A patch of protein that is acidic, greasy and aromatic by turns sets a hard problem for a binder. Acidic side chains invite positive charge, but a positive side chain close by can repel it. Oily side chains want to be covered, while the polar groups around them lose contact with water and need new partners. The target here is the large subunit of a phage terminase, from Paenibacillus larvae, part of the motor that packs DNA into viral heads. The sequence used may be a single domain of it.

Target sequence: MPEKFRYYDESDIYDQYGRTIPMDLYAFWDIAQGKNRRSDYNAIVTIGRCRRTGVLYVLDAWAQKCQAHVALKVAVEKIIEYEHRVFVVETVGAQFDMYRQIQEELSRLKIYRTRIKSFSSKTKKEERIESLEPLIESGFLRFNRSHRLLLEQMEQFPGGTHDDLPDALAGAVDIAGGKRRRKKSYYKKPPGL

The binder is a minibinder of 63 residues with three helices.

Starting binder sequence: MTLKEILDEILRRSKSPRIRRLAKRLLRDFYDPKTGKFKKMSKDDRHDMRIKIELALFYALNR

The target site centers on a helix bearing V76, E77, K78, I80 and E81. Beside it lie a loop with Y14, Y17, G18 and R19, and a further patch formed by L109 and I111. In the starting design, binder helix 2 ran along both the helix and the loop: R18 formed a salt bridge with E81, while L22, L26 and F30 lay against Y17. Binder helix 3 placed L55 and Y59 on the oily surface around I80, D45 and D48 near R19, and K52 by E83.

Everything below, structures and rankings alike, was computed; no effect has been checked at the bench.

Trial 1 combined R18Y and F58Y. On binder helix 2, R18 lay against target E81 and Y82 and formed a salt bridge with E81; on helix 3, F58 covered target L109. The pair ranked worse than the working design, which stayed unchanged. The new side chains could not be placed reliably, so the contacts do not explain the result, and neither mutation can be singled out.

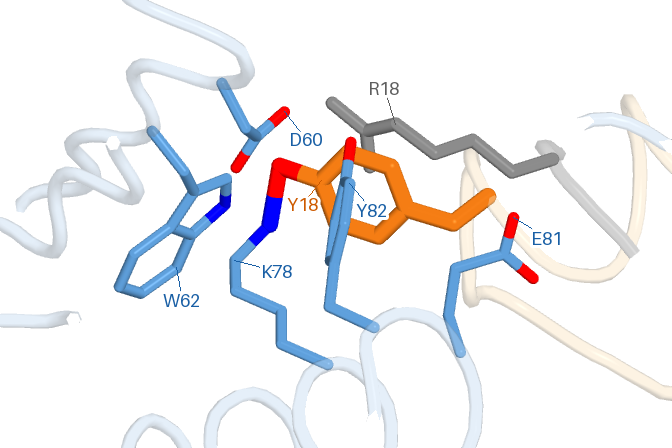
Close-up of R18Y, with the old side chain in gray, the new one in orange and target residues D60, W62, K78, E81 and Y82 in blue. Here and below, any dashes link polar atoms that lie close in one sampled model; the text counts only contacts that most of the models share.

Trial 2 joined S16R, in the loop before helix 2, to F30W, on that helix. S16 had hydrogen-bonded to target E81, and F30 had rested on target Q16 and Y17. Together the mutations were predicted to impair binding, and the working design was kept. No trustworthy model of the new contacts emerged. One possible reason is size: arginine is far bulkier than the serine it replaced.

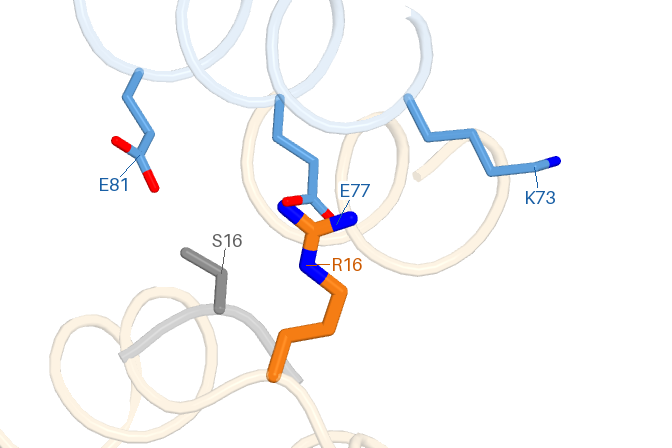
Close-up of S16R, the variant laid onto the working design's pose, with target residues K73, E77 and E81.

Trial 3 brought R18N and D29E, both on helix 2. R18 still had its salt bridge with target E81, while D29 had no steady contact with the target. This pair ranked better and became the working design. N18 now touched target E77, K78 and E81, with a hydrogen bond to E81, and E29 reached Y17 and R19. The binder also shifted: S16 exchanged its hydrogen bond to E81 for one to E77, I19 moved from E81 to I80, R21 gained a salt bridge with D60, and L22 left Y17. Asparagine's small, polar side chain may suit this mixed-charge spot, though the shares of the two mutations cannot be separated.

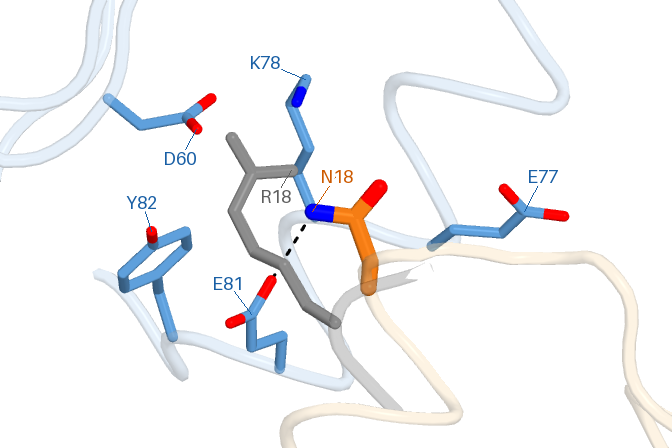
Close-up of R18N, with target residues D60, E77, K78, E81 and Y82.

Trial 4 tested R21Y with E29F. R21, on helix 2, made salt bridges with target D60 and E81, though it also sat near the like-charged K78; E29 lay against target Y17 and R19. The double mutant ranked far worse and was dropped. Its side chains had no dependable placement. Phenylalanine carries no negative charge to offer R19, which may have contributed.

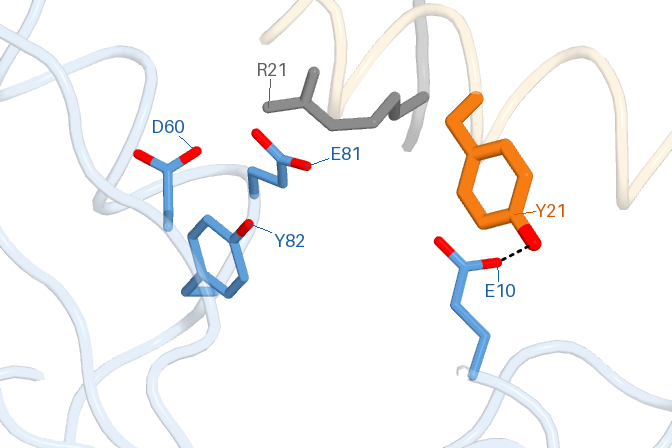
Close-up of R21Y, with target residues E10, D60, E81 and Y82.

Trial 5 paired R25M on helix 2 with D48V on helix 3. R25 touched target G18 and its side chain hydrogen-bonded to the backbone of E81; D48 now formed a salt bridge with target R113. Binding was predicted to be strongly impaired, so the working design stood. The new contacts were not resolved with any confidence, but methionine cannot replace arginine's hydrogen bond, a likely part of the loss.

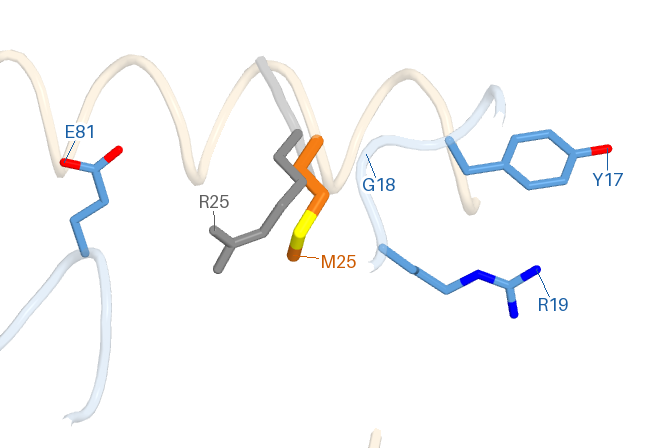
Close-up of R25M, the variant laid onto the working design's pose, with target residues Y17, G18, R19 and E81.

Trial 6 placed asparagine at two sites, S16N and K52N. S16 was hydrogen-bonded to target E77, and K52, on helix 3, was in a salt bridge with target E83. The variant ranked far worse, and nothing was carried forward. The modelled contacts were too uncertain to interpret. Asparagine is neutral, so the charge pairing with E83 was probably lost.

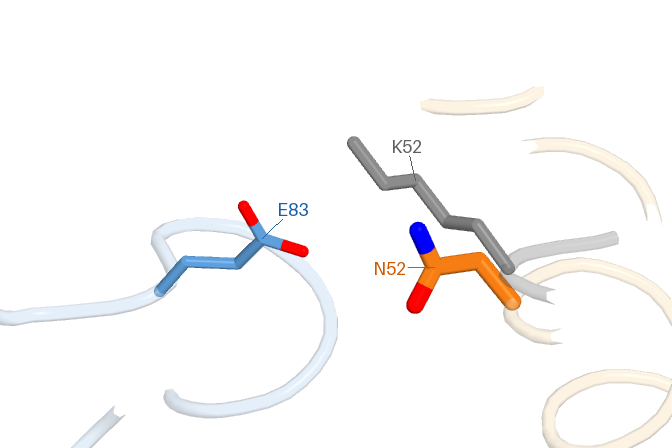
Close-up of K52N, the variant laid onto the working design's pose, with target residue E83.

Trial 7 returned position 29 to its original residue with E29D and added D48T. E29 lay against target Y17 and R19, and D48 was paired with target R113. This, too, was predicted to impair binding by a wide margin, and the working design remained. No firm picture of the new side chains was available. Aspartate keeps the charge of glutamate but is shorter, so it may have reached the loop less well; D48T could equally be responsible.

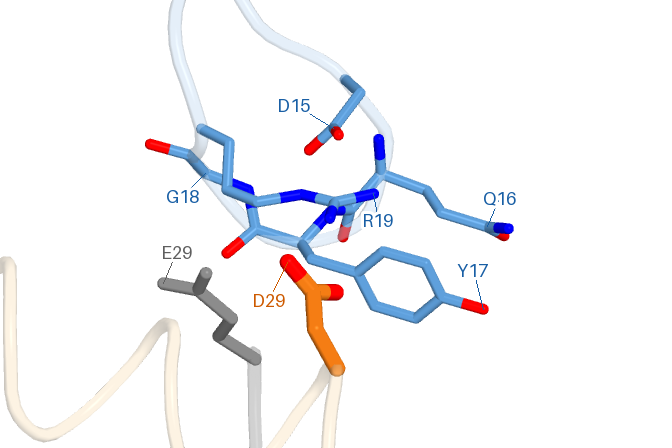
Close-up of E29D, the variant laid onto the working design's pose, with target residues D15, Q16, Y17, G18 and R19.

Trial 8 replaced two helix 2 arginines, through R21N and R25V. R21 bridged to target D60 and E81, and R25 held the backbone of E81 and touched G18. The outcome was far worse than the working design, which was retained. How the replacements sat was unclear. Valine has no side-chain group able to hydrogen-bond, so the hold on the E81 backbone was probably lost.

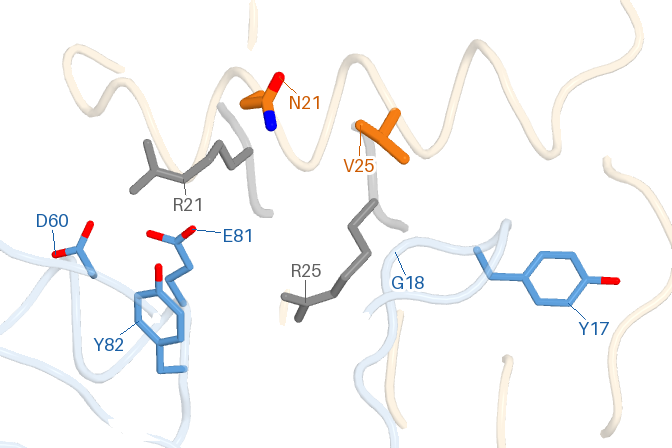
Close-up of R21N and R25V, with target residues Y17, G18, D60, E81 and Y82.

Trial 9 combined N18Q and R25S. N18 touched target E77, K78 and E81 and hydrogen-bonded to E81; R25 had the same contacts with G18 and the E81 backbone as before. The pair ranked far worse and was discarded. Its contacts could not be modelled securely. Serine can hydrogen-bond but is much shorter than arginine, so it may not have reached. Whether glutamine's extra length also did harm remains open.

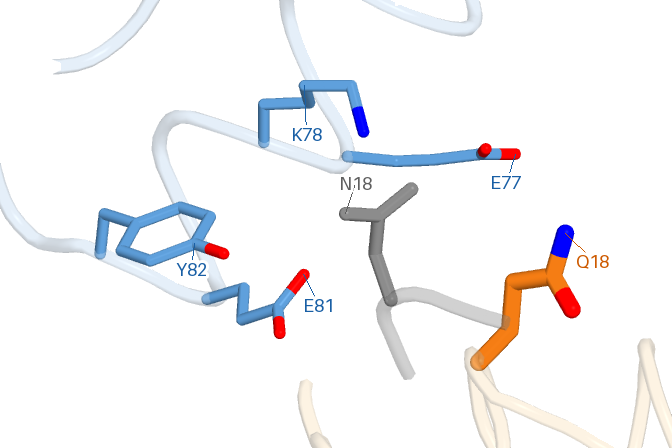
Close-up of N18Q, with target residues E77, K78, E81 and Y82.

Trial 10 altered helix 3 twice, with K52H and F58I. K52 paired with target E83, and F58 covered target L109. A large predicted loss followed, and the working design was left alone. The positions of the new side chains were doubtful. Histidine is usually less positively charged than lysine, which may have weakened the attraction to E83, but F58I was changed at the same time.

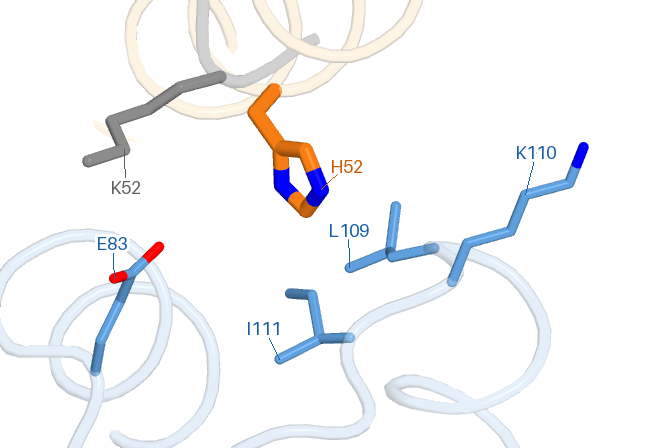
Close-up of K52H, with target residues E83, L109, K110 and I111.

Trial 11 introduced leucine twice on helix 2, as I19L and R21L. I19 lay on target E77 and I80; R21 made its salt bridges with D60 and E81. The variant ranked far worse and went no further. The model gave no secure contacts for either leucine. An oily side chain is a poor match for the acidic pair D60 and E81, a plausible reason, though I19L may have mattered too.

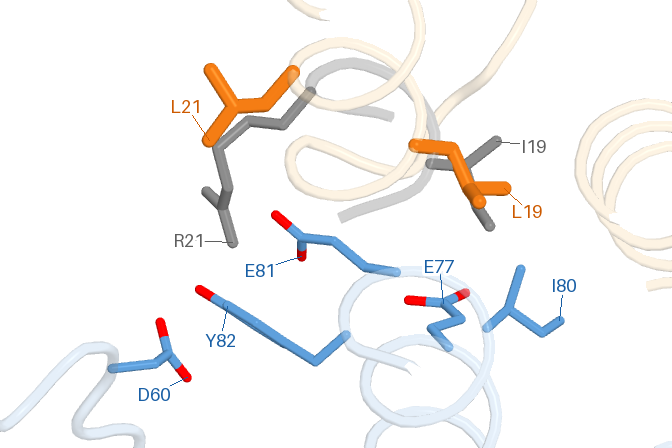
Close-up of R21L and I19L, with target residues D60, E77, I80, E81 and Y82.

Trial 12 kept the charge at both of its sites, with R25K and D48E. R25 contacted target G18 and the E81 backbone, and D48 was paired with target R113. The result was worse, though not by the large margin of many other pairs, and the working design held its place. The new contacts remained unsettled. Lysine keeps arginine's positive charge but has fewer hydrogen-bonding groups, which may account for some of the loss.

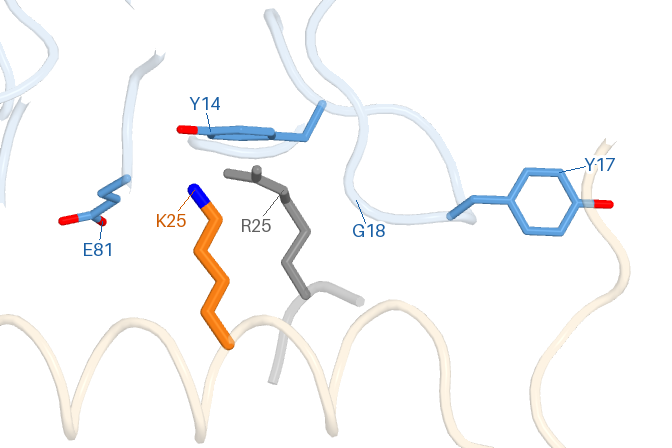
Close-up of R25K, with target residues Y14, Y17, G18 and E81.

Trial 13 set I10V, on helix 1, beside D48V. I10 had no steady contact with the target, while D48 formed the salt bridge with target R113. Together they ranked far worse, leaving the working design as it was. The predicted structure was too unsure to show why. Valine cannot pair with the charge of R113, but an effect of I10V within the binder itself is not excluded.

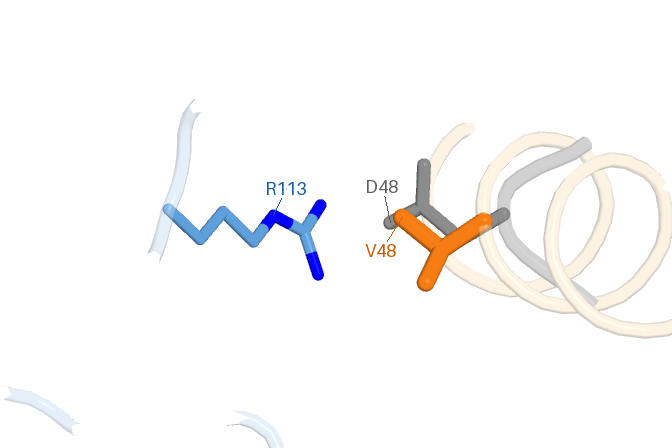
Close-up of D48V, the variant laid onto the working design's pose, with target residue R113.

Trial 14 repeated R25M, now with R63K. R25 touched target G18 and the E81 backbone; R63, in the loop at the end of the binder, had no steady target contact. Binding was again predicted to be strongly impaired, and the working design continued. No new contacts could be assigned with assurance. Because R63K preserves charge at a site without steady contact, the lost hydrogen bond of R25 is the likelier cause.

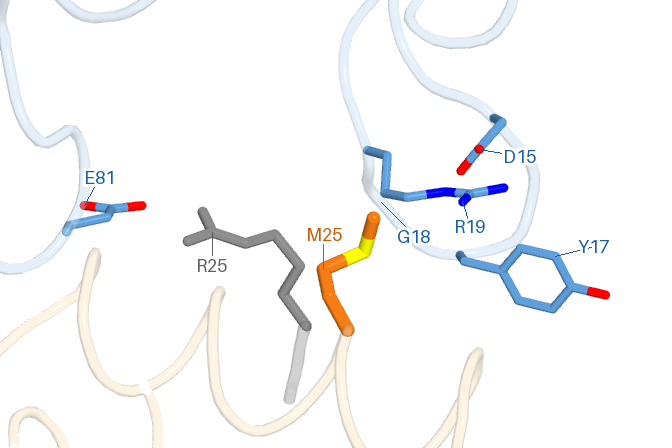
Close-up of R25M, the variant laid onto the working design's pose, with target residues D15, Y17, G18, R19 and E81.

Trial 15 joined R25E to R63H. The old residues were as in the previous trial: R25 on target G18 and the E81 backbone, R63 without a steady partner. The pair ranked far worse and was not adopted. Its interface could not be drawn reliably. Glutamate reverses the charge at position 25, which probably sits badly in such an acidic neighborhood.

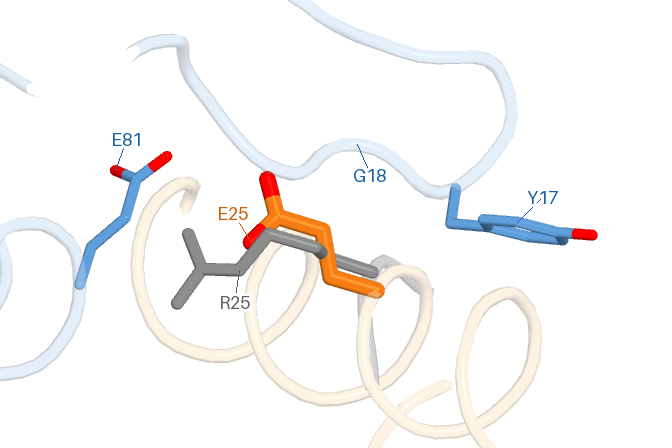
Close-up of R25E, the variant laid onto the working design's pose, with target residues Y17, G18 and E81.

Trial 16 combined R21N and F58Q. R21 had its salt bridges with target D60 and E81 but lay close to the like-charged K78; F58 rested on target L109. The double mutant ranked far better and became the working design. N21 still touched E81, while Q58 had no steady target contact. Elsewhere, R28 gained a salt bridge with E10, and Y59 a hydrogen bond to E77, as R25 left G18 and Y59 left V76. Asparagine may ease the crowding of positive charge near K78, but the contacts do not show which mutation mattered more.

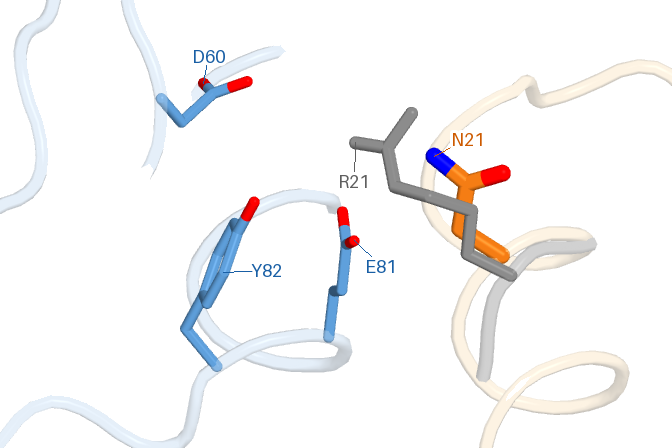
Close-up of R21N, with target residues D60, E81 and Y82.

Trial 17 tried N18R, restoring the starting residue at 18, with D48R. N18 touched target E77, K78 and E81 and hydrogen-bonded to E81; D48 by now had no steady target contact. The variant ranked far worse, and the working design was kept. This time the contacts were modelled: R18 bridged to E81 but crowded K78, and R48 bridged to E83 but crowded R113. The binder shifted, and S16 lost its hydrogen bond to E77 while I19 lost both E77 and I80. Repulsion between like charges may have offset the new salt bridges.

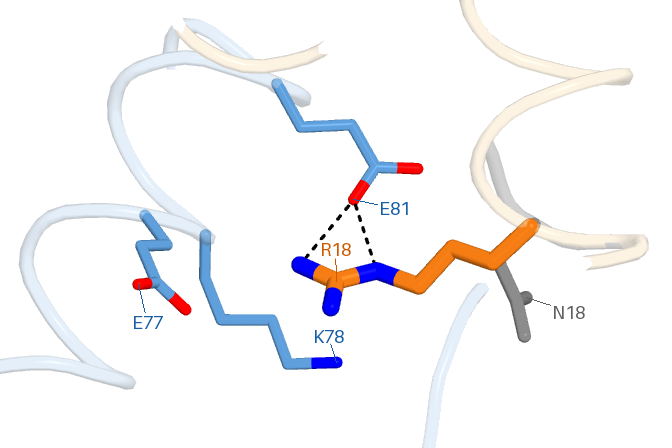
Close-up of N18R, the old binder laid onto the new pose, with target residues E77, K78 and E81.

The best design overall was therefore the one from trial 16, which carried R18N, R21N, D29E and F58Q and ranked far better than the start.

Final binder sequence: MTLKEILDEILRRSKSPNIRNLAKRLLREFYDPKTGKFKKMSKDDRHDMRIKIELALQYALNR

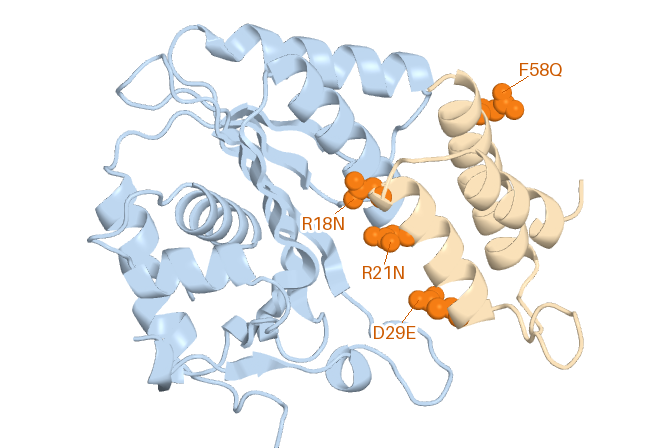
The whole final complex, with the target in pale blue, the binder in pale orange and the side chains that differ from the start as orange spheres.

For this target, the predictions favor a binder whose helix 2 meets the acidic helix with small polar side chains as well as charged ones. At position 18, asparagine was favored, in company with D29E, while tyrosine, glutamine and arginine appeared only in pairs that lost. At position 21, asparagine did well beside F58Q but failed beside R25V, so its partner matters; tyrosine and leucine were in losing pairs.

Arginine at 25 looks the most worth keeping. Methionine, valine, serine, lysine and glutamate all came with losses, the lysine pair losing less, and the hydrogen bond to the E81 backbone persists in the final model. Serine at 16, bonded to E77, and lysine at 52, paired with E83, are also favored, since the larger or less charged replacements tried there were in losing pairs. Glutamate at 29 looks preferable to phenylalanine or aspartate, with the same caution.

Oily contact still counts: I19, L22, L55 and Y59 cover I80 in the final model. F58, by contrast, seems dispensable, as glutamine there was part of the best pair. Position 48 is less clear: every replacement of aspartate accompanied a loss, yet the best design makes no steady contact through it. Above all, the predictions advise against adding positive charge near K78 or R113 merely to gain another salt bridge, and against putting oily side chains where E81 and its neighbors need polar partners.